# Side-chain replacements in a nanobody against a BLUF domain-containing protein

Our target was a BLUF domain-containing protein from an Acetobacteraceae bacterium.

Target sequence: MSAALRRLCYFSQSLIEGSAEAKAQEIERLLAVARRVNAEMSVTGMLMTSEDCFAQILEGTPEAVGEIYGRIRQDGRHAGVTLLRDDPVADRAFAGWAMRSVHSLSWPQLAAMRPQPLYERLNALATEPAAPQ

Starting nanobody, numbered sequentially along the chain: DVQLVESGGGLVQAGGSLGLSCAASGTIFNVMYVGWYRQAPGKQREMVATSARGGRLEYADSAKGRFTISRDNAKNTVYLQMNSLKPEDTAVYYCNYSLLKPGNILEFYWGQGTQVTVSS

This is the structural model for those sequences.
């Protein structure tokens, strides 16, 4: 059996503070680095953001996902990184790596949920088709 | 180390009011959230009300307009005033403190819970 792809899902509390503009600028700085690094390492997935949450699905080789997740755990822009799933998978669910704002995500509400229903909710949000402009 | 003790629960008729309090003891610093959660029999625990660092308040839709969270930092106490109580509010109510520790680790402390029963 060849090595399978790895898919990992986590959520965390955002520590990004400030005005809506300052928060957006910090998110753009995060995205600039993430797009480049994930593309270089062939990591695909979805970052979901809200006022107080990050949630993300990452997929790629075990080594690449491990490297990226290791950097994420050390990033000072969030806290309480909680792993929900970490599985071998046969196929990618995402064509690339992207970010989506999901205003309904609330860290106190997610932190109260059991892991399996929470993962199912986040996976549904991450794979939801984008709304038309 | 942090301990949380809830009090103020009890039996009350629909339409009545209860005030819950949660006294925290131990080393309390870098508090990110304090809040009240509840769990009814056979249901998942749900957020009722939270107060974030910086003063942001959040309420569950079912609590909006009826419940008020407040805190007294000098006493390390958080309160939940519950008005216009309904039988659907029957649950064990828990307080929670979320503390930020070095290394961006969140530690959660939960109380033992206090029973609120609303009879029709």
């Amino acid at each position: 059996m060849s090595a399978a792809l790895r898919r990992l899902c986590y959520f965390s509390q955002s520590l990004i503070e400030g005005s809506a503009e300052a928060k957006a600028q910090e998110i753009e700085r995060l995205l600039a680095v993430a797009r480049r690094v994930n593309a270089e390492m062939s990591v695909t997935g979805m970052l979901m953001t809200s006022e107080d949450c990050f949630a993300q699905i990452l997929e790629g080789t075990p080594e690449a996902v491990g490297e990226i997740y290791g950097r994420i755990r050390q990033d000072g822009r969030h806290a309480g990184v909680t792993l929900l799933r970490d599985d071998p998978v046969a196929d990618r669910a995402f064509a690339g790596w992207a970010m989506r704002s999901v205003h309904s995500l609330s860290w106190p509400q997610l932190a109260a949920m059991r892991p399996q229903p929470l993962y199912e909710r986040l996976n549904a949000l991450a794979t939801e088709p984008a709304a038309p402009q | 180390d942090v301990q949380l003790v809830e009090s103020g629960g009890g039996l009350v008729q629909a339409g009545g009011s209860l005030g819950l309090s949660c006294a925290a003891s131990g080393t309390i610093f870098n508090v990110m959230y304090v809040g009240w959660y509840r769990q009814a029999p056979g249901k998942q625990r749900e957020m009722v009300a939270t107060s974030a660092r910086g003063g942001r308040l959040e309420y569950a839709d079912s609590a909006k307009g009826r419940f008020t969270i407040s805190r007294d930092n000098a006493k390390n106490t958080v309160y939940l005033q519950m008005n216009s109580l309904k039988p659907e509010d029957t649950a064990v109510y828990y307080c929670n403190y979320s503390l930020l520790k070095p290394g961006n680790i969140l530690e959660f402390y939960w109380g033992q819970g206090t029973q609120v029963t609303v009879s029709s």

All structures and binding outcomes here are computed predictions, without experimental backing.

## Arg53Asn and Leu106Ser

Per the model, Arg53Asn with Leu106Ser probably lowered affinity relative to our first reference, the starting design. In the binder's CDR2, Arg53 had formed a salt bridge with target Glu17, while Leu106 in CDR3 had rested against target Gln13, Ala79, Gly80 and Trp107. The variant had no reliable pose, and either the lost charge or the lost nonpolar bulk could have been responsible.

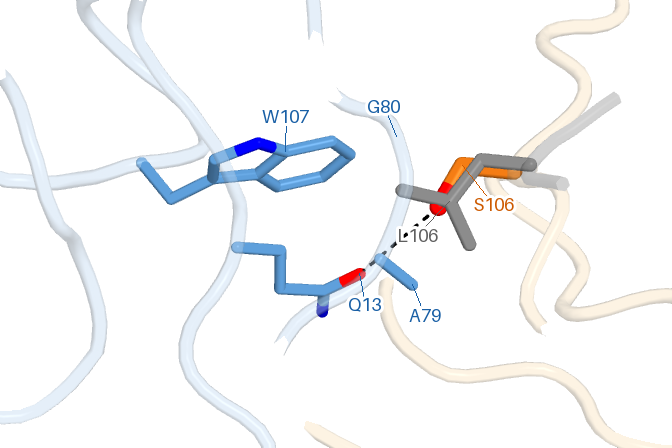
Leu106Ser, with the old side chain gray, the new one orange, and target Gln13, Ala79, Gly80 and Trp107 blue. The close-ups each come from a single predicted structure, whose polar contacts are dashed; the text follows the consensus of the predictions, so the two can differ.

## Thr50Tyr and Leu100Phe

Thr50Tyr with Leu100Phe was predicted to reduce affinity. Binder Thr50 in CDR2 had sat against target Pro108, and Leu100 in CDR3 had grazed target Leu15 and Ala79. Perhaps a new ring crowded the interface, but the placement was too uncertain to tell.

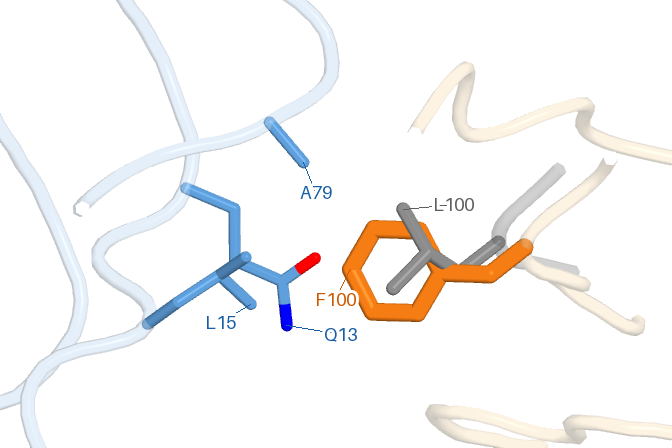
Leu100Phe, overlaid on the earlier pose, near target Gln13, Leu15 and Ala79.

## Leu100Thr

For Leu100Thr alone, the predicted consequence for complex formation was a loss. No dependable pose emerged. Leucine's light touch on target Leu15 and Ala79 may therefore have mattered, with threonine too short or polar to substitute.

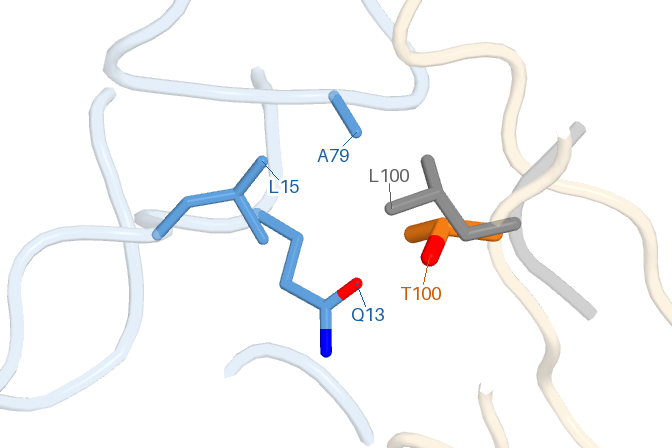
Leu100Thr near target Gln13, Leu15 and Ala79.

## Tyr33Phe, Arg56Gly and Leu106Val

Built from the same reference, the Tyr33Phe, Arg56Gly and Leu106Val design was the weaker predicted binder. Tyr33, in the binder's CDR1, had contacted target Gln13, Trp107 and Pro108 and hydrogen-bonded to target Asp52, which also formed a salt bridge with Arg56 in CDR2. So this design removed both polar partners of Asp52 while shortening residue 106. Its pose was unresolved, and we could not apportion blame.

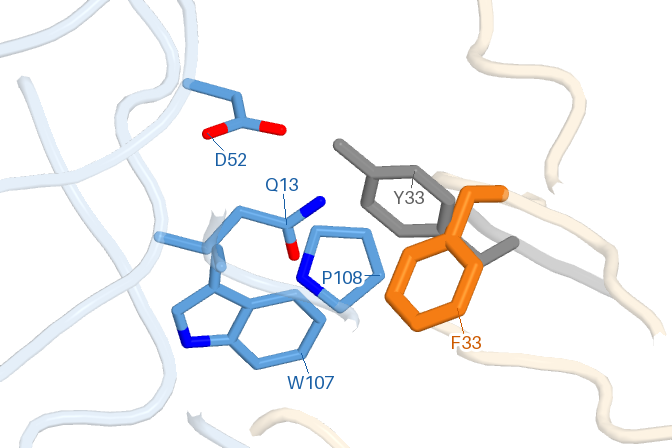
Tyr33Phe among target Gln13, Asp52, Trp107 and Pro108.

## Arg53Trp and Leu106Thr

Here Arg53Trp with Leu106Thr lowered predicted binding, leaving no trustworthy pose. As in the first design, the charge facing target Glu17 disappeared while the leucine against target Trp107 became smaller and more polar, so the two effects remained entangled.

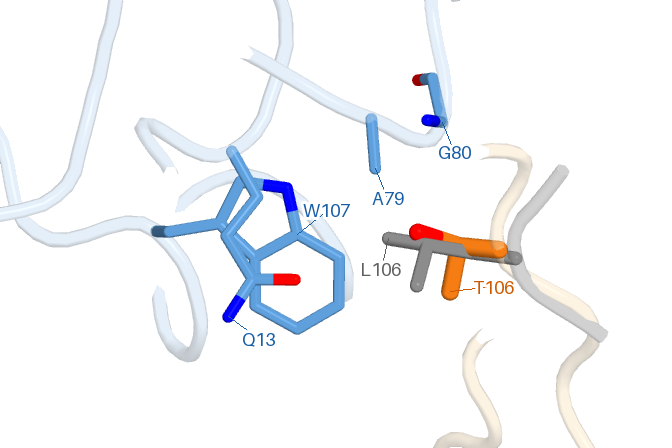
Leu106Thr, overlaid on the earlier pose, beside target Gln13, Ala79, Gly80 and Trp107.

## Met32Leu, Tyr33Glu and Asn104Val

Placed in the reference, Met32Leu, Tyr33Glu and Asn104Val shifted predicted binding unfavorably. Binder Met32 in CDR1 had only brushed target Gln13 and Leu15. Asn104 in CDR3 had lain against target Ala79 and hydrogen-bonded to the backbones of target His78 and Gly80, the latter through its own backbone. Valine cannot make side-chain hydrogen bonds, and glutamate at 33 might repel target Asp52, but without a credible pose these remained guesses.

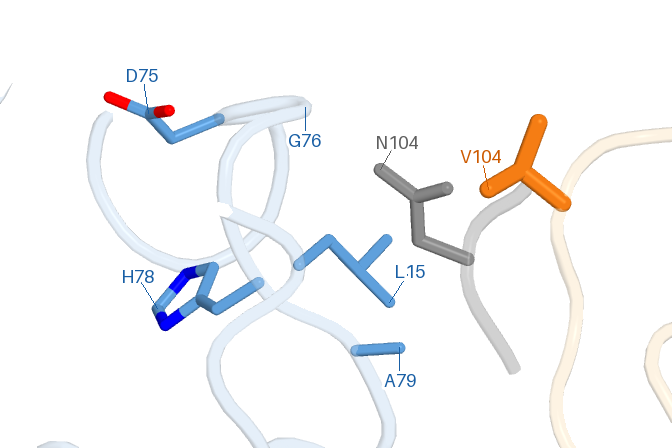
Asn104Val, overlaid on the earlier pose, near target Leu15, Asp75, Gly76, His78 and Ala79.

## Ser98Phe and Phe108Gln

According to the model, Ser98Phe with Phe108Gln probably boosted affinity, and this design became the reference. Notice how the aromatic ring moved within CDR3. Serine at 98 had hardly reached target Trp107, whereas phenylalanine packed against both Trp107 and Ala111 in the target's helix. Meanwhile, binder residue 108 gave up its steady contact with Trp107. Either replacement could have supplied the gain.

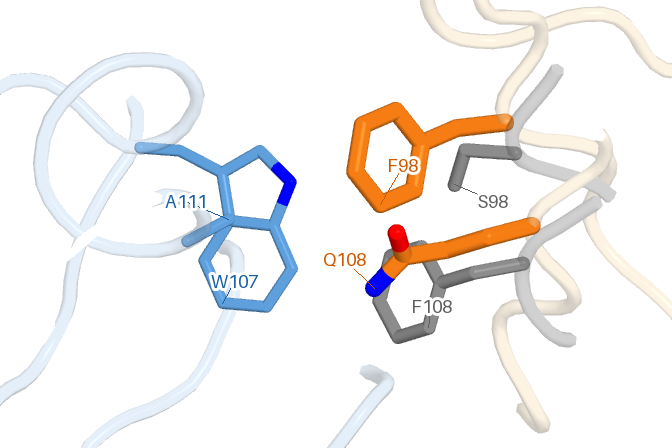
Ser98Phe and Phe108Gln beside target Trp107 and Ala111.

## Leu106Phe

Leu106Phe was predicted to be a strongly affinity-reducing change, and the binder could no longer be placed with confidence. Leucine had fitted among target Gln13, Ala79, Gly80 and Trp107. Phenylalanine is also hydrophobic, so its larger, rigid ring was the likely difficulty.

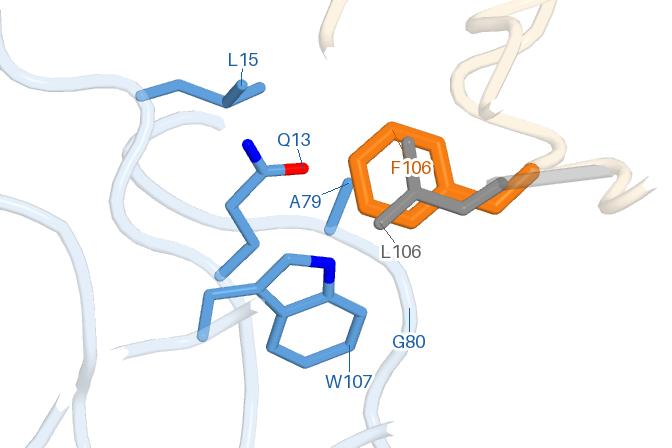
Leu106Phe among target Gln13, Leu15, Ala79, Gly80 and Trp107.

## Tyr33Phe, Arg56Lys and Leu106Phe

Combining Tyr33Phe, Arg56Lys and Leu106Phe brought a large predicted loss, again with an uncertain pose. The ring at 106 had done this by itself, so we learned little about the two replacements facing target Asp52.

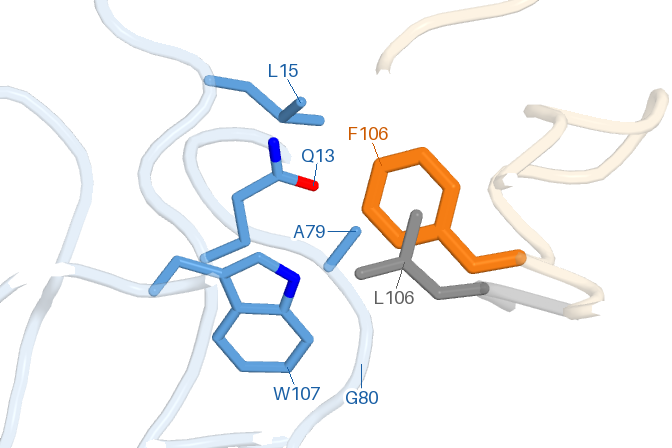
Leu106Phe, overlaid on the earlier pose, among target Gln13, Leu15, Ala79, Gly80 and Trp107.

## Arg56Lys

The Arg56Lys design was predicted to bind about as well as the reference, which we kept. Arginine had formed a salt bridge with target Asp52, and lysine formed one with neighboring Glu51 instead. This acidic loop apparently accepted either positive side chain.

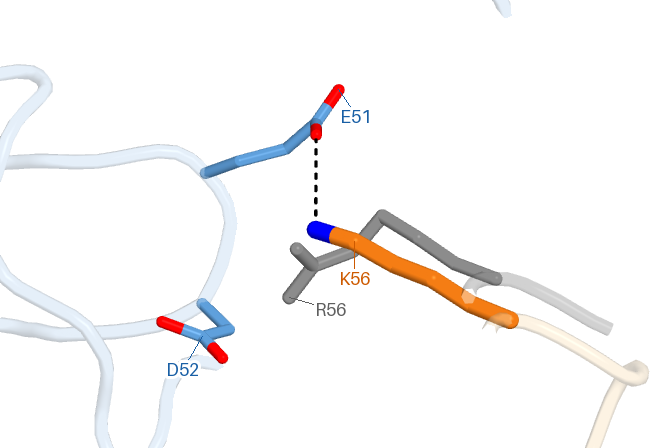
Arg56Lys beside target Glu51 and Asp52.

## Tyr33His, Phe98Tyr and Leu106Val

Here Tyr33His, Phe98Tyr and Leu106Val lowered predicted binding sharply. All three binder positions had touched target Trp107, and now two were more polar and the third smaller. That may have undermined the packing around the tryptophan, though no firm pose showed how.

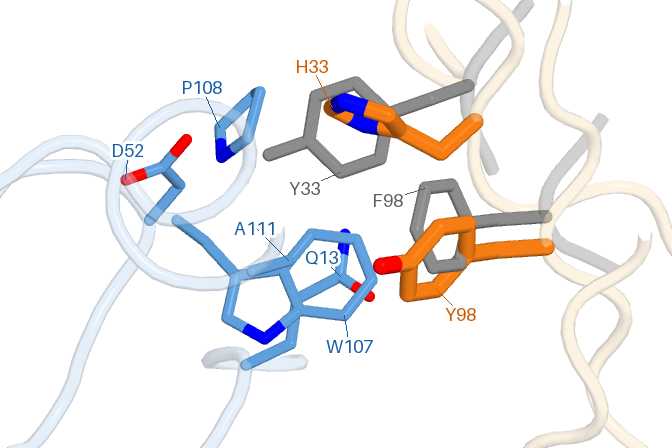
Tyr33His and Phe98Tyr near target Gln13, Asp52, Trp107, Pro108 and Ala111.

## Tyr33Arg

Placed alone in the reference, Tyr33Arg shifted predicted binding steeply downward and left the pose in doubt. You might have expected arginine to suit target Asp52. But tyrosine had also laid its ring against target Gln13, Trp107 and Pro108, which a flexible, charged side chain probably could not reproduce.

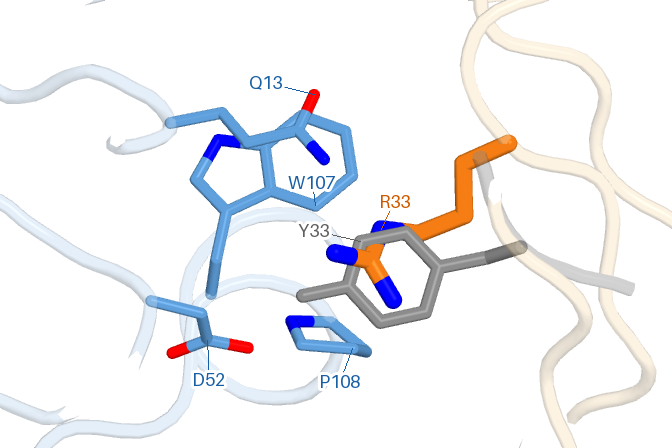
Tyr33Arg among target Gln13, Asp52, Trp107 and Pro108.

## Tyr33Phe, Arg56Lys and Phe98Thr

Per the model, Tyr33Phe, Arg56Lys and Phe98Thr together probably raised affinity, giving us a new reference. Phe33 lost the hydrogen bond to target Asp52 but packed against it, and against target Gln13, Trp107 and Pro108, suggesting that the ring mattered more than the hydroxyl. Lys56 only skimmed target Glu51, and Thr98 kept target Trp107 while releasing Ala111. These contacts did not readily explain the gain.

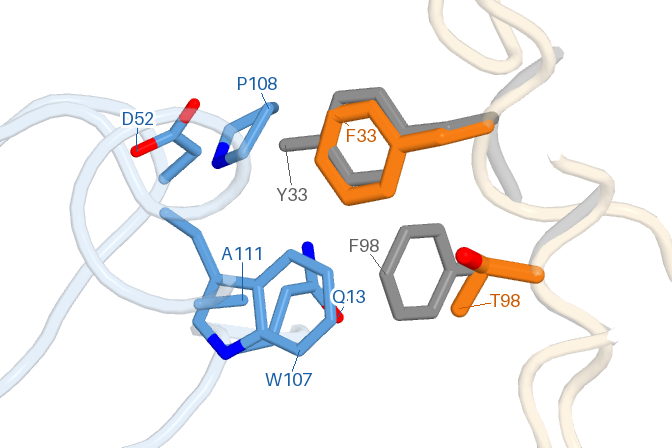
Tyr33Phe and Phe98Thr near target Gln13, Asp52, Trp107, Pro108 and Ala111.

## Leu100Trp

Leu100Trp was predicted to reduce affinity greatly, with no convincing pose. In this reference, binder Leu100 lay against target Leu15, and tryptophan was probably too bulky there. Recall that smaller threonine had also fared worse, which suggested a need for a medium-sized nonpolar residue.

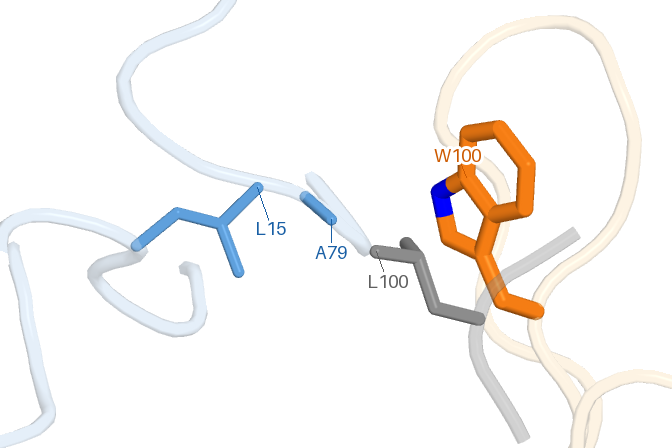
Leu100Trp near target Leu15 and Ala79.

## Thr98Phe and Asn104Tyr

For Thr98Phe with Asn104Tyr, the predicted consequence was a large loss. Phe98 regained target Ala111. Tyr104 packed on target Gly76 and Ala79 and kept the backbone pairing with Gly80, but lost the hydrogen bond to the His78 backbone. Binder framework Gln44 also lost its bond to the backbone of target Arg114. Since an earlier reference had carried Phe98, tyrosine was the likelier cause, though it was never tested alone.

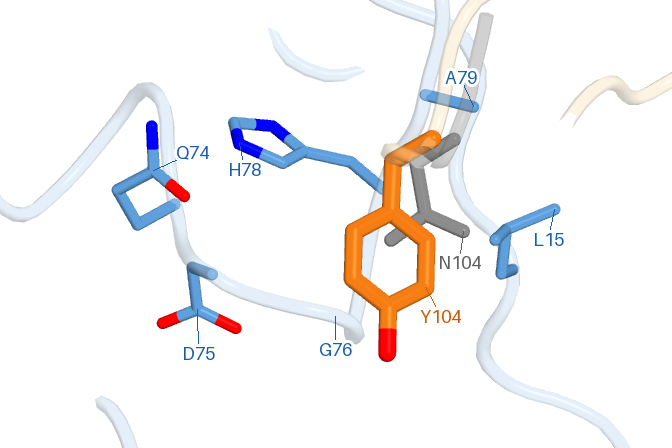
Asn104Tyr near target Leu15, Gln74, Asp75, Gly76, His78 and Ala79.

## Leu106Val

The Leu106Val design was neither clearly stronger nor weaker in the prediction, so the reference stood. Valine no longer reached target Gln13 but retained Ala79, Gly80 and Trp107. A smaller aliphatic residue thus seemed tolerable, at least in this background.

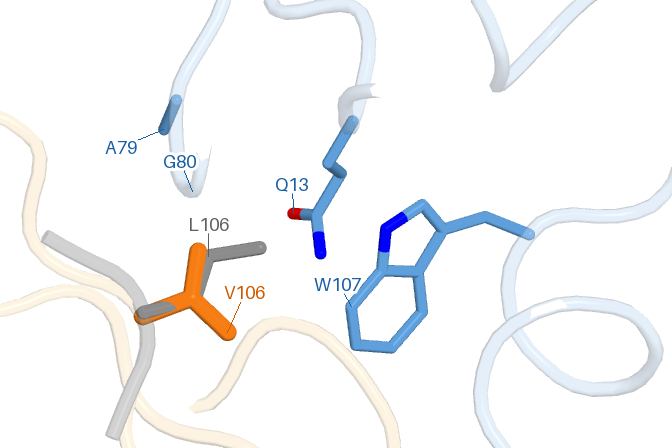
Leu106Val among target Gln13, Ala79, Gly80 and Trp107.

## Leu106Met

Here Leu106Met raised predicted binding and became the reference. Methionine touched the same target residues as leucine, and the differences appeared elsewhere. Binder Lys56 gained a salt bridge to target Asp52, and binder Glu58 no longer sat close to that like charge. In exchange, framework Tyr37 lost its hydrogen bond to the backbone of target Pro108, and framework Met47 its packing on that proline. Perhaps flexible methionine let the binder settle into a better charge arrangement.

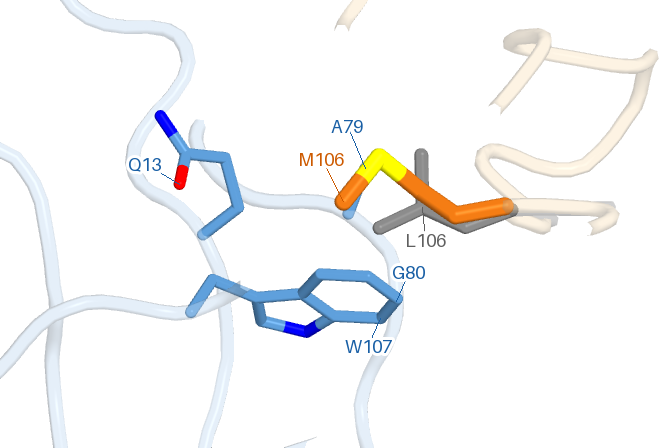
Leu106Met among target Gln13, Ala79, Gly80 and Trp107.

## Phe33Asn, Glu58Tyr and Asn104Gln

Placed in that reference, Phe33Asn, Glu58Tyr and Asn104Gln shifted predicted binding far downward. Asn33 hydrogen-bonded to target Gln13 but abandoned the packing on Trp107 and Pro108. In CDR2, Tyr58 traded hydrogen bonds to target Ser106 and Gln109 for one to Asp52 and packing on Asp52 and Ser106. Gln104 bonded to the backbone of target Asp75 instead of Gly76, keeping its other contacts. Binder Met32 gained packing on target Gln13, while Lys56 lost its bridge to Asp52. The missing ring at 33 was a plausible cause, but no replacement was isolated.

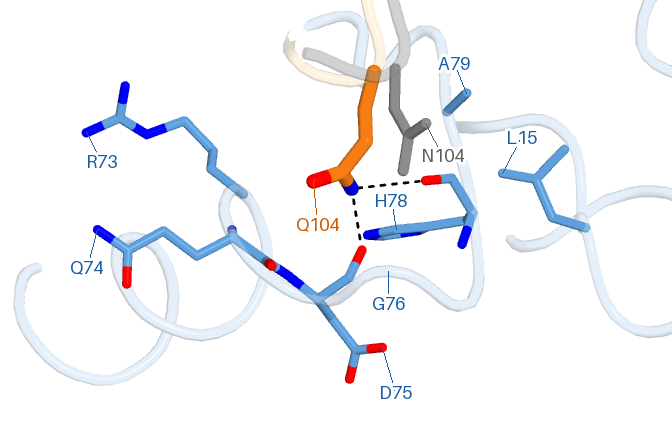
Asn104Gln near target Leu15, Arg73, Gln74, Asp75, Gly76, His78 and Ala79.

## The resulting design

The best design carried Tyr33Phe, Arg56Lys, Ser98Thr, Leu106Met and Phe108Gln. It was predicted to bind far better than the start, with a confidently modelled interface.

Final sequence: DVQLVESGGGLVQAGGSLGLSCAASGTIFNVMFVGWYRQAPGKQREMVATSARGGKLEYADSAKGRFTISRDNAKNTVYLQMNSLKPEDTAVYYCNYTLLKPGNIMEQYWGQGTQVTVSS

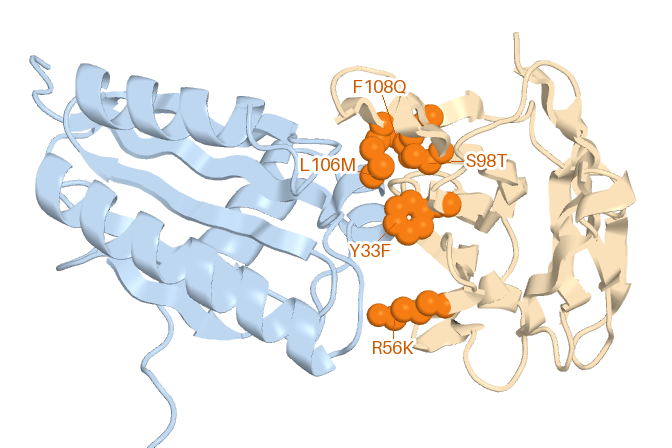
The final complex, with the target pale blue, the binder pale orange, and side chains differing from the start as orange spheres.

## What this target wants

The predictions favored close packing around target Trp107 and Pro108: an aromatic ring at binder position 33, and methionine at 106, ahead of leucine or valine. Binder Thr50, Thr98 and Gln108 completed that patch, while Leu100 and Met32 covered target Leu15.

Around it, they favored keeping Asn104 against the backbone of the target's Gly76 to Gly80 loop, positive residues at 53 and 56 facing target Glu17, Glu51 and Asp52, and Glu58 bonding to target Ser106 and Gln109. Support for these polar residues came mostly from contacts and combined replacements, so it was less direct.

The clearest things to avoid, by these predictions, were phenylalanine at 106, tryptophan or threonine at 100, and arginine in place of the ring at 33.